# Interface swaps in a nanobody against an antitoxin Xre/MbcA/ParS-like protein

The target is an antitoxin Xre/MbcA/ParS-like toxin-binding domain-containing protein from Gammaproteobacteria.

Target sequence: MNTVYSNRPVSEEVVAKALINTKKELELSNEVVGNIIGVNASTMSRIVKNGHIKNAKTLEASLLLIRVYRSLYAILGGSHEAMRHWLTSQNKHLHGIPILQLQEMVGLVNVVQYLDAMRGRA

Starting nanobody, numbered sequentially along the chain: QVQLQESGGGLVQPGGSLRLSCAASGFTSRIFAMGWFRQAPGKEREFVAASMSRLGSTNYADSVKGRFTISTDNAKNTVYLQMNSLNSGDTAVYYCAATTKINIRPTKPSDYAYWGQGTQVTVSS

Predicted structure:
């Protein structure tokens, strides 16, 4: 095992990278992503800079947001404008605007479950 | 290339009204939010109002609620600020700002990447 891998868990770095990519590709502010994963905007800025997530609940919420992005990517054919439009538009099945719902823990789970059902008829 | 152009500033008496406009051009990504900030001499730039028109929402600083109304013409990428019941505390340079990032409450200057040159509003008796 090389020194880079032994200094911190690879999965935490992989999650941070995927979260930062999700934020970049969807053009989400630090405040919005922070609200979704349960940190303030300053902490989100440090995650973007340092590529590190230590808190287990933050990691779990990050994985859920990454899953939202991947589901939207698959459903909408990789069109980032279509994904951004979906996130910011009223959704009859979710009874609200998805990006607002994502910023509450129950809403994050509901959106994940909704998109999982749409993606694969899981 | 990206440009925000404010207009509509000027001198007005207390209790008067003024309407500011800001037109955006040169954006390659869709604008998510447009807003207004103001800066009085010797003070920090402060939030006035923002429109997140894709969300159908607006946000106002407490000091202007009920007196100022922000609106947009999305076809022209233009934001307006209707300022009523003006008082001396409203005297400042007013700046238009824009962001392409999704932010549901962009109330800080750091939330905005694009800025206009400013237009002076002076409320004087």
């Amino acid at each position: 095992m090389n020194t880079v891998y032994s200094n911190r868990p690879v999965s935490e770095e992989v999650v941070a990278k995927a979260l930062i990519n999700t934020k970049k590709e969807l053009e989400l502010s630090n405040e919005v992503v922070g609200n979704i994963i349960g940190v303030n905007a300053s902490t989100m800025s440090r995650i973007v800079k340092n590529g590190h997530i230590k808190n287990a609940k933050t990691l779990e919420a990050s994985l859920l947001l990454i899953r939202v992005y991947r589901s939207l990517y698959a459903i909408l054919g990789g069109s980032h404008e279509a994904m951004r439009h979906w996130l910011t538009s009223q959704n009859k099945h979710l009874h609200g605007i998805p990006i607002l719902q994502l910023q509450e823990m129950v809403g994050l789970v509901n959106v994940v479950q909704y998109l999982d059902a749409m993606r694969g008829r899981a | 290339q990206v440009q925000l152009q404010e207009s509509g500033g000027g001198l007005v008496q207390p209790g008067g009204s003024l309407r500011l406009s800001c037109a955006a051009s040169g954006f390659t990504s869709r604008i998510f939010a447009m807003g207004w900030f103001r800066q009085a001499p010797g003070k920090e730039r402060e939030f006035v109002a923002a429109s997140m028109s894709r969300l159908g929402s607006t946000n106002y600083a407490d000091s202007v609620k009920g007196r100022f109304t922000i609106s947009t013409d999305n076809a022209k990428n233009t934001v307006y600020l209707q300022m009523n019941s003006l008082n001396s505390g409203d005297t400042a340079v007013y700046y238009c700002a824009a962001t392409t990032k999704i932010n549901i409450r962009p109330t800080k200057p750091s939330d905005y990447a694009y800025w206009g040159q400013g237009t002076q509003v002076t409320v004087s008796s």

All structures and outcomes here come from computational prediction, and none reflects an experimental measurement.

## T100V and R105Y

Together, the CDR3 swaps T100V and R105Y are predicted to diminish binding sharply. In the starting design, binder T100 hydrogen-bonds to target E27 and has a backbone hydrogen bond with target R84, while binder R105 forms a salt bridge with target E31. Valine lacks the hydroxyl and tyrosine the charge. Either loss could matter, but the mutant cannot be placed reliably on the target. The starting design remains the parent, the best design so far.

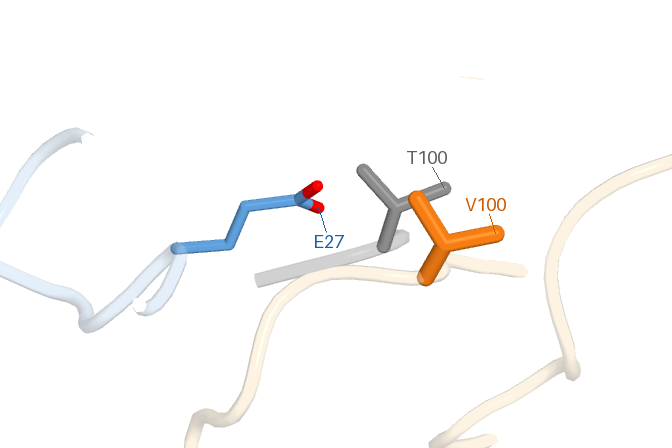
T100V near target E27, with the old side chain in gray, the new one in orange and the target in blue. These views use one predicted model apiece and draw its polar contacts as dashes; the text goes by what most predictions agree on, which may be fewer bonds.

## K101G

The predicted effect of K101G is strongly negative. The parent's lysine rests against target E27, although it also lies near the like-charged target K23. With glycine, no dependable binding mode emerges, possibly because the side-chain contact disappears and CDR3 becomes more flexible. The swap is discarded.

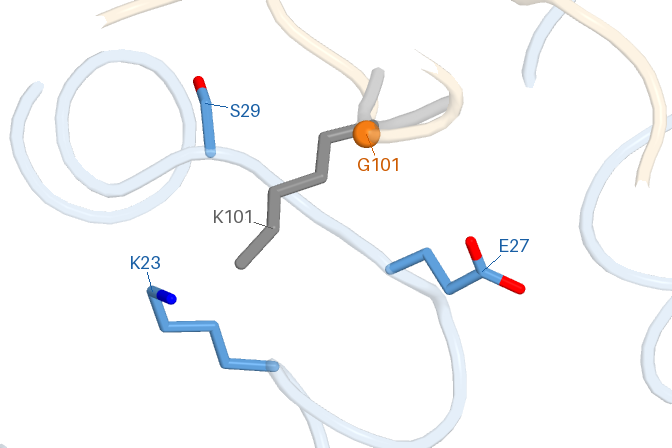
K101G overlaid on the parent's pose, with target K23, E27 and S29.

## I102S and R105Y

The mutant carrying I102S and R105Y is far inferior by the score. Binder I102 makes backbone-to-backbone hydrogen bonds with target E27 and S29 and nestles against target L28, R84 and T88. Serine offers much less nonpolar surface, and tyrosine cannot reproduce the salt bridge to target E31. The modelled complex is too uncertain to show new contacts, and neither swap is kept.

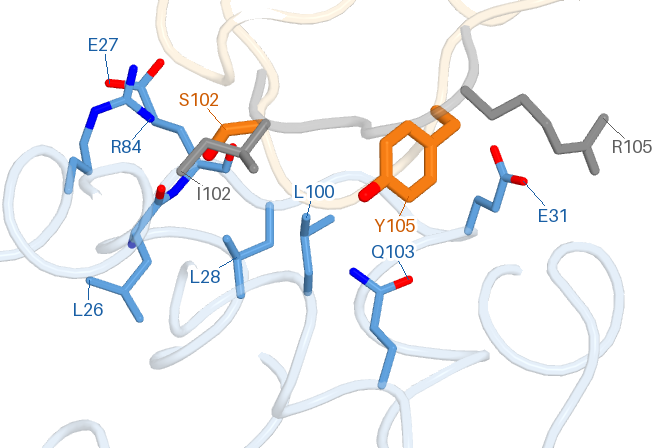
I102S and R105Y on the parent's pose, with target L26, E27, L28, E31, R84, L100 and Q103.

## I104Y and R105H

Predicted binding is greatly reduced with I104Y and R105H. In the parent, I104 lies against target L100 and Q103. Tyrosine may be too bulky there, and a mostly neutral histidine is probably a poorer partner for target E31 than arginine. The mutant has no convincing placement to support either idea, and the parent stands.

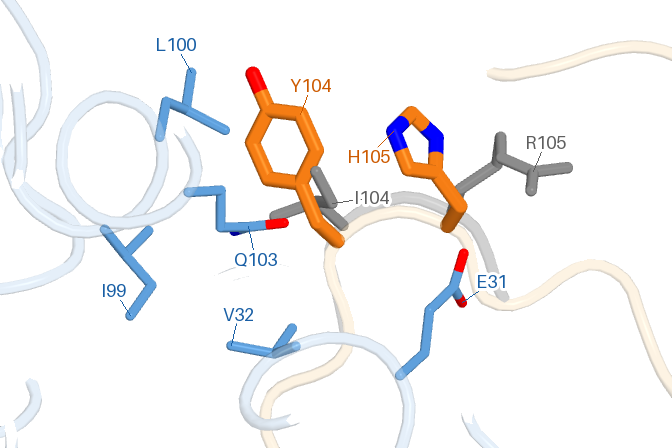
I104Y and R105H on the parent's pose, with target E31, V32, I99, L100 and Q103.

## S29N and I102N

Combining S29N in CDR1 with I102N is predicted to impair binding severely. The binder's S29 only grazes target E27, whereas I102 is closely engaged with the target. A polar amide at position 102 is therefore the likelier reason that the mutant finds no settled orientation, although the swaps are not tested separately. Both are dropped.

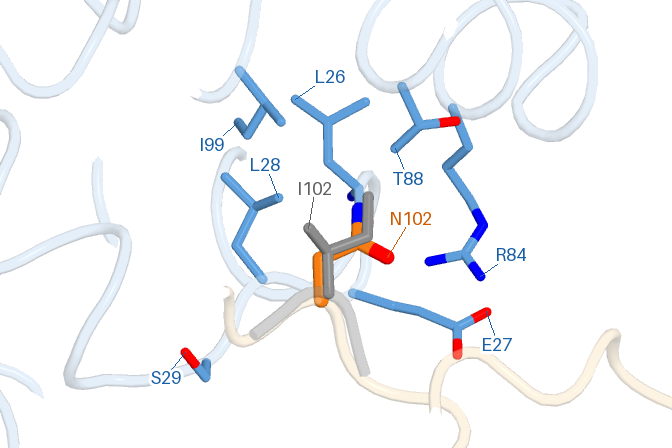
I102N on the parent's pose, with target L26 to S29, R84, T88 and I99.

## R30P and I102S

For R30P with I102S, the predicted effect is heavily negative. Binder R30 makes only glancing contact with target E81 and R84, so it has little direct interaction to lose. As in the earlier I102S mutant, no trustworthy complex is obtained, which suggests that serine cannot replace the packing of isoleucine. The parent is retained.

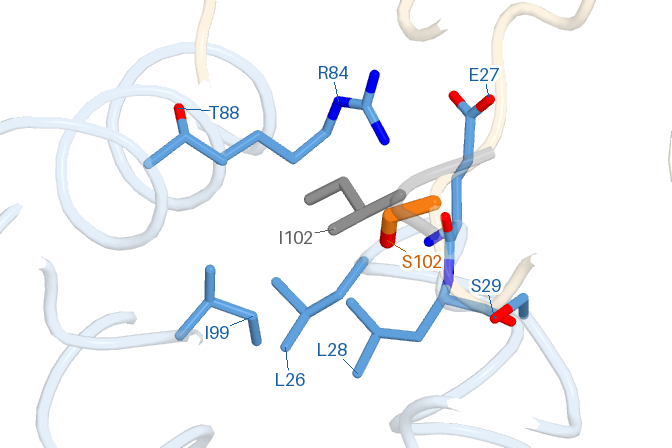
I102S on the parent's pose, with target L26 to S29, R84, T88 and I99.

## K101T

K101T is predicted to boost binding. Threonine sits against target L28 and S29, where lysine had leaned on target E27 close to target K23. The gain plausibly comes from removing that positive-charge repulsion while keeping a compact side chain for packing, which glycine could not supply. In CDR2, binder R54 also trades its salt bridge with target E81 for a hydrogen bond to target T88. This mutant becomes the parent.

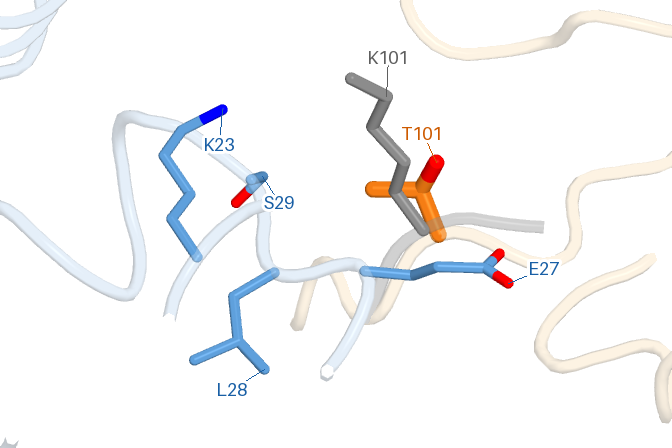
K101T with target K23, E27, L28 and S29.

## R54K and I102Q

Against the new parent, R54K with I102Q is markedly inferior by the score. Binder R54 hydrogen-bonds to target H85 and T88, an arrangement lysine may not reproduce. Glutamine puts a polar group where I102 meets target L28, R84 and T88, echoing the serine and asparagine mutants. The binder's position is left unresolved, and neither swap carries forward.

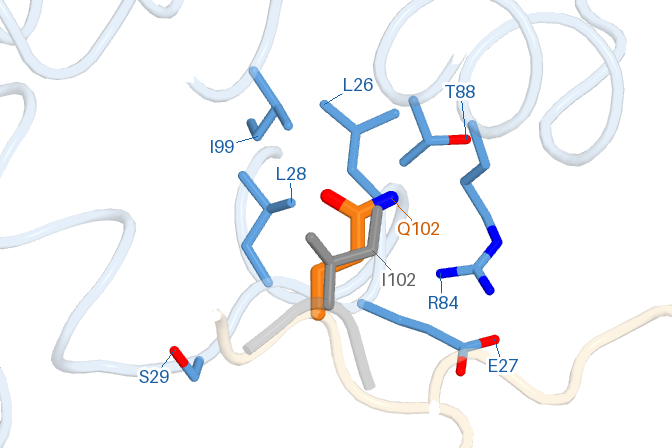
I102Q on the parent's pose, with target L26 to S29, R84, T88 and I99.

## T101W and I102Y

T101W and I102Y together are predicted to diminish binding drastically. Both parent residues fit closely against the target loop around L28 and S29. Adjacent aromatic rings may crowd this loop and disrupt the backbone pairing, though there is no reliable model of the mutant complex to confirm it. The parent stays.

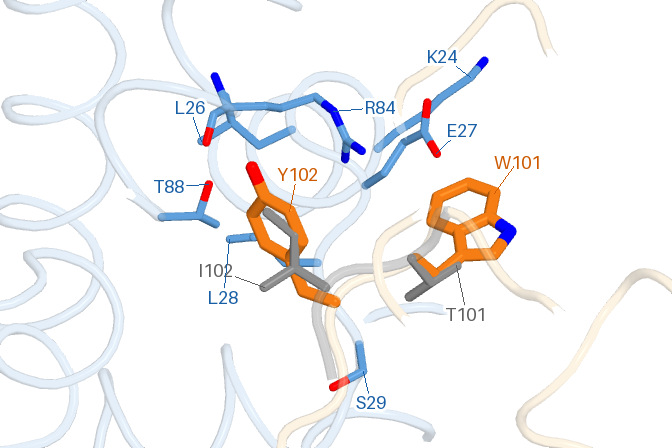
T101W and I102Y on the parent's pose, with target K24, L26 to S29, R84 and T88.

## R30K and T101Q

Predicted binding is essentially unchanged by R30K and T101Q. Binder K30 settles against target E81, which arginine only brushed. Binder Q101 gives up threonine's packing and merely skims target K23, E27, L28 and S29, while binder R54 loses its hydrogen bond to target T88. Gains and losses may offset each other, or each may matter little. The mutant is not adopted.

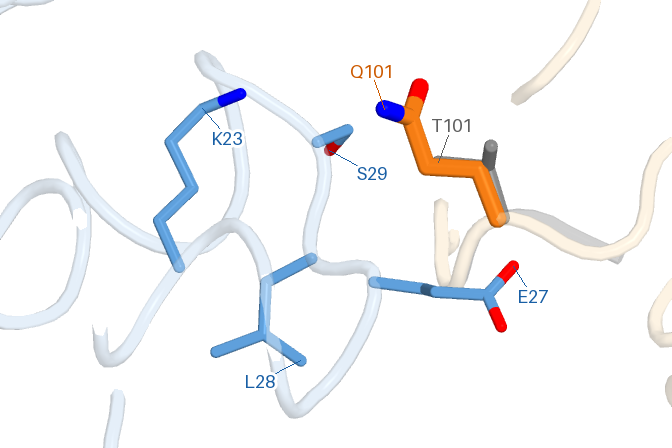
T101Q with target K23, E27, L28 and S29.

## L55I and T101D

The pair L55I and T101D is predicted to impair binding substantially. Binder I55 keeps leucine's contact with target I97 and adds one with target T88, so this conservative swap shows no obvious defect. Binder D101, however, replaces packing against target L28 and S29 with a negative charge near target E27. Repulsion is the more plausible cause, though it is not isolated. Both swaps are set aside.

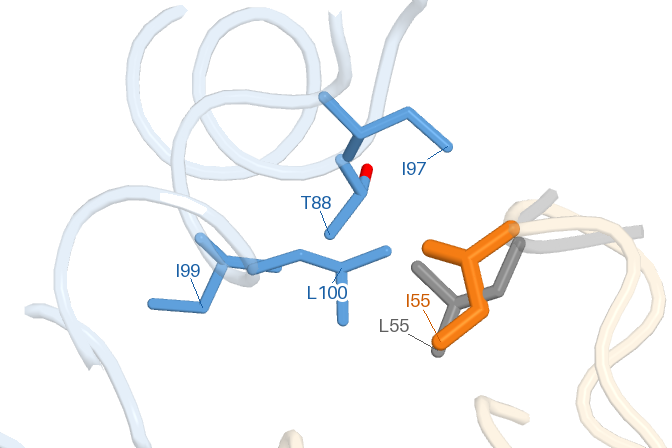
L55I with target T88, I97, I99 and L100.

## R30P

R30P alone has a roughly neutral predicted effect. Proline rests on target E81, replacing arginine's marginal contacts, and binder R54 gains packing against target H85. This tolerance suggests that I102S drove the earlier loss with R30P and I102S, although that mutant had a different parent. R30 is kept.

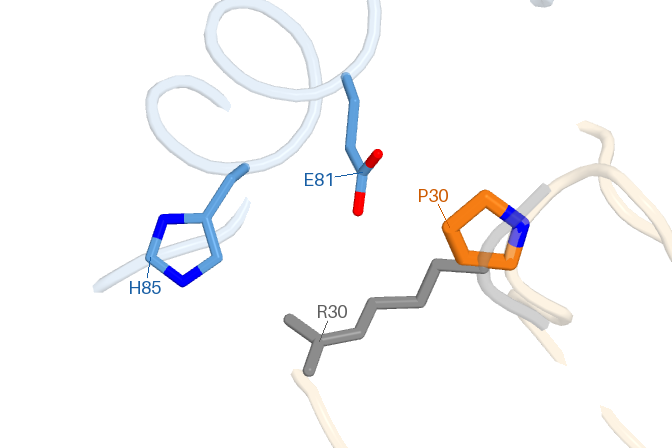
R30P with target E81 and H85.

## T101G and I104D

With T101G and I104D, predicted binding is steeply reduced. Glycine removes the side chain that contacts target L28 and S29, and it was already unfavorable here as a single swap. Aspartate introduces a charge where binder I104 touches the nonpolar target L100. No credible bound arrangement results, and the parent remains.

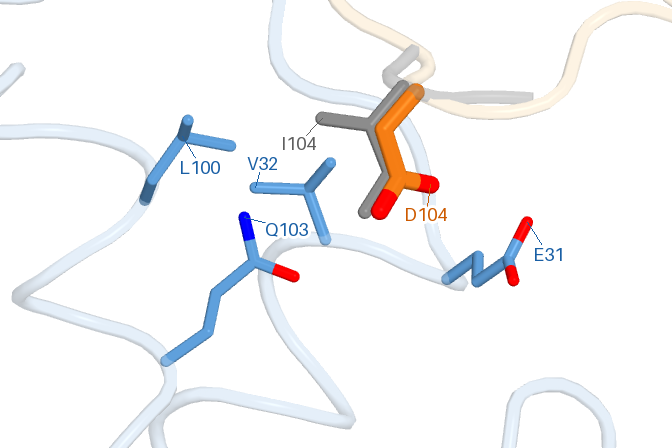
I104D on the parent's pose, with target E31, V32, L100 and Q103.

## G56R and I104T

The mutant with G56R and I104T is superior by the score. Binder position 56 has no consistent target contact as either glycine or arginine. Binder T104, branched like isoleucine but smaller and more polar, preserves the contact with target L100. These contacts do not explain the gain, and neither swap can be credited alone. Both pass into the new parent.

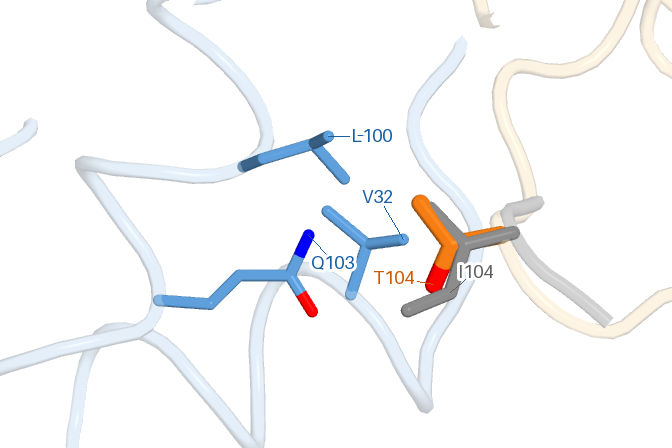
I104T with target V32, L100 and Q103.

## R54K and N103S

R54K with N103S is predicted to improve binding. Binder K54 lies against target T88, giving up arginine's hydrogen bonds to target H85, T88 and S89. Binder S103 exchanges asparagine's contact with target S29 for a hydrogen bond to target E31. Binder T104 also gains side-chain and backbone hydrogen bonds with E31, and binder R30 forms a salt bridge with target E27.

Hydroxyl groups suit a carboxylate, so the network around target E31 may outweigh the bonds lost in CDR2, although the swaps' contributions cannot be separated. The tolerance of K54 here also points toward I102Q as the main liability in the earlier R54K mutant. Both swaps are kept.

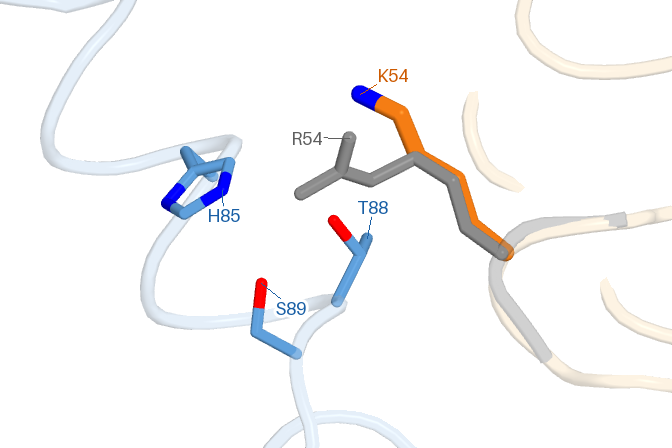
R54K with target H85, T88 and S89.

## Final design

The best design carries R54K, G56R, K101T, N103S and I104T. Its predicted binding is greatly improved over the start, and its interface is modelled with confidence.

Final sequence: QVQLQESGGGLVQPGGSLRLSCAASGFTSRIFAMGWFRQAPGKEREFVAASMSKLRSTNYADSVKGRFTISTDNAKNTVYLQMNSLNSGDTAVYYCAATTTISTRPTKPSDYAYWGQGTQVTVSS

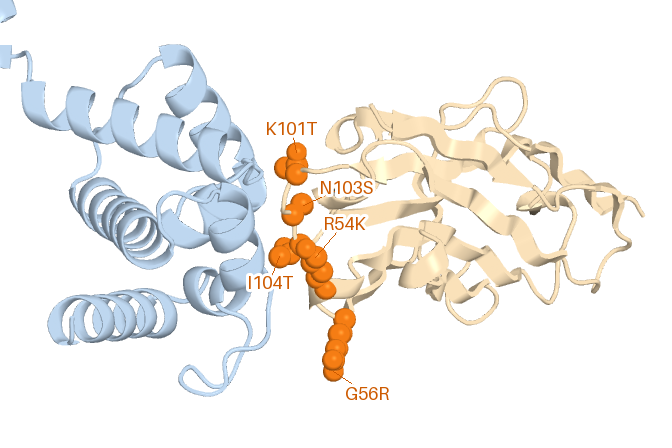
The final complex, with the target in pale blue, the binder in pale orange and side chains that differ from the start as orange spheres.

## What the predictions favor

The predictions favor an interface carried by CDR3 positions 100 to 104, running along target E27 to E31. At its center, binder I102 pairs its backbone with the target loop and packs a branched nonpolar side chain against target L28, R84 and T88. Every mutant with a polar or aromatic replacement there fares much worse, although each also carries a second swap.

Small hydroxyl-bearing binder residues are favored on either side: T100 bonds to target E27, T101 contacts target L28 and S29, and S103 and T104 bond to target E31. Threonine at 101 is the only improvement isolated by a single swap. Glutamine appears tolerated there, glycine is disfavored, and aspartate and tryptophan are suspect from paired swaps, as are tyrosine and aspartate at 104. Mutants replacing binder R105 also do poorly, but that swap is never isolated, and its salt bridge is not among the final contacts.

Around this core, binder F32 and K54 rest on target T88, and binder L55 provides nonpolar contact with target I97. Binder R30 pairs with target E27, though this position appears more permissive. Overall, the predictions favor keeping I102, flanking it with compact, uncharged side chains, and avoiding glycine, large rings or like-charge pairings along this stretch of CDR3.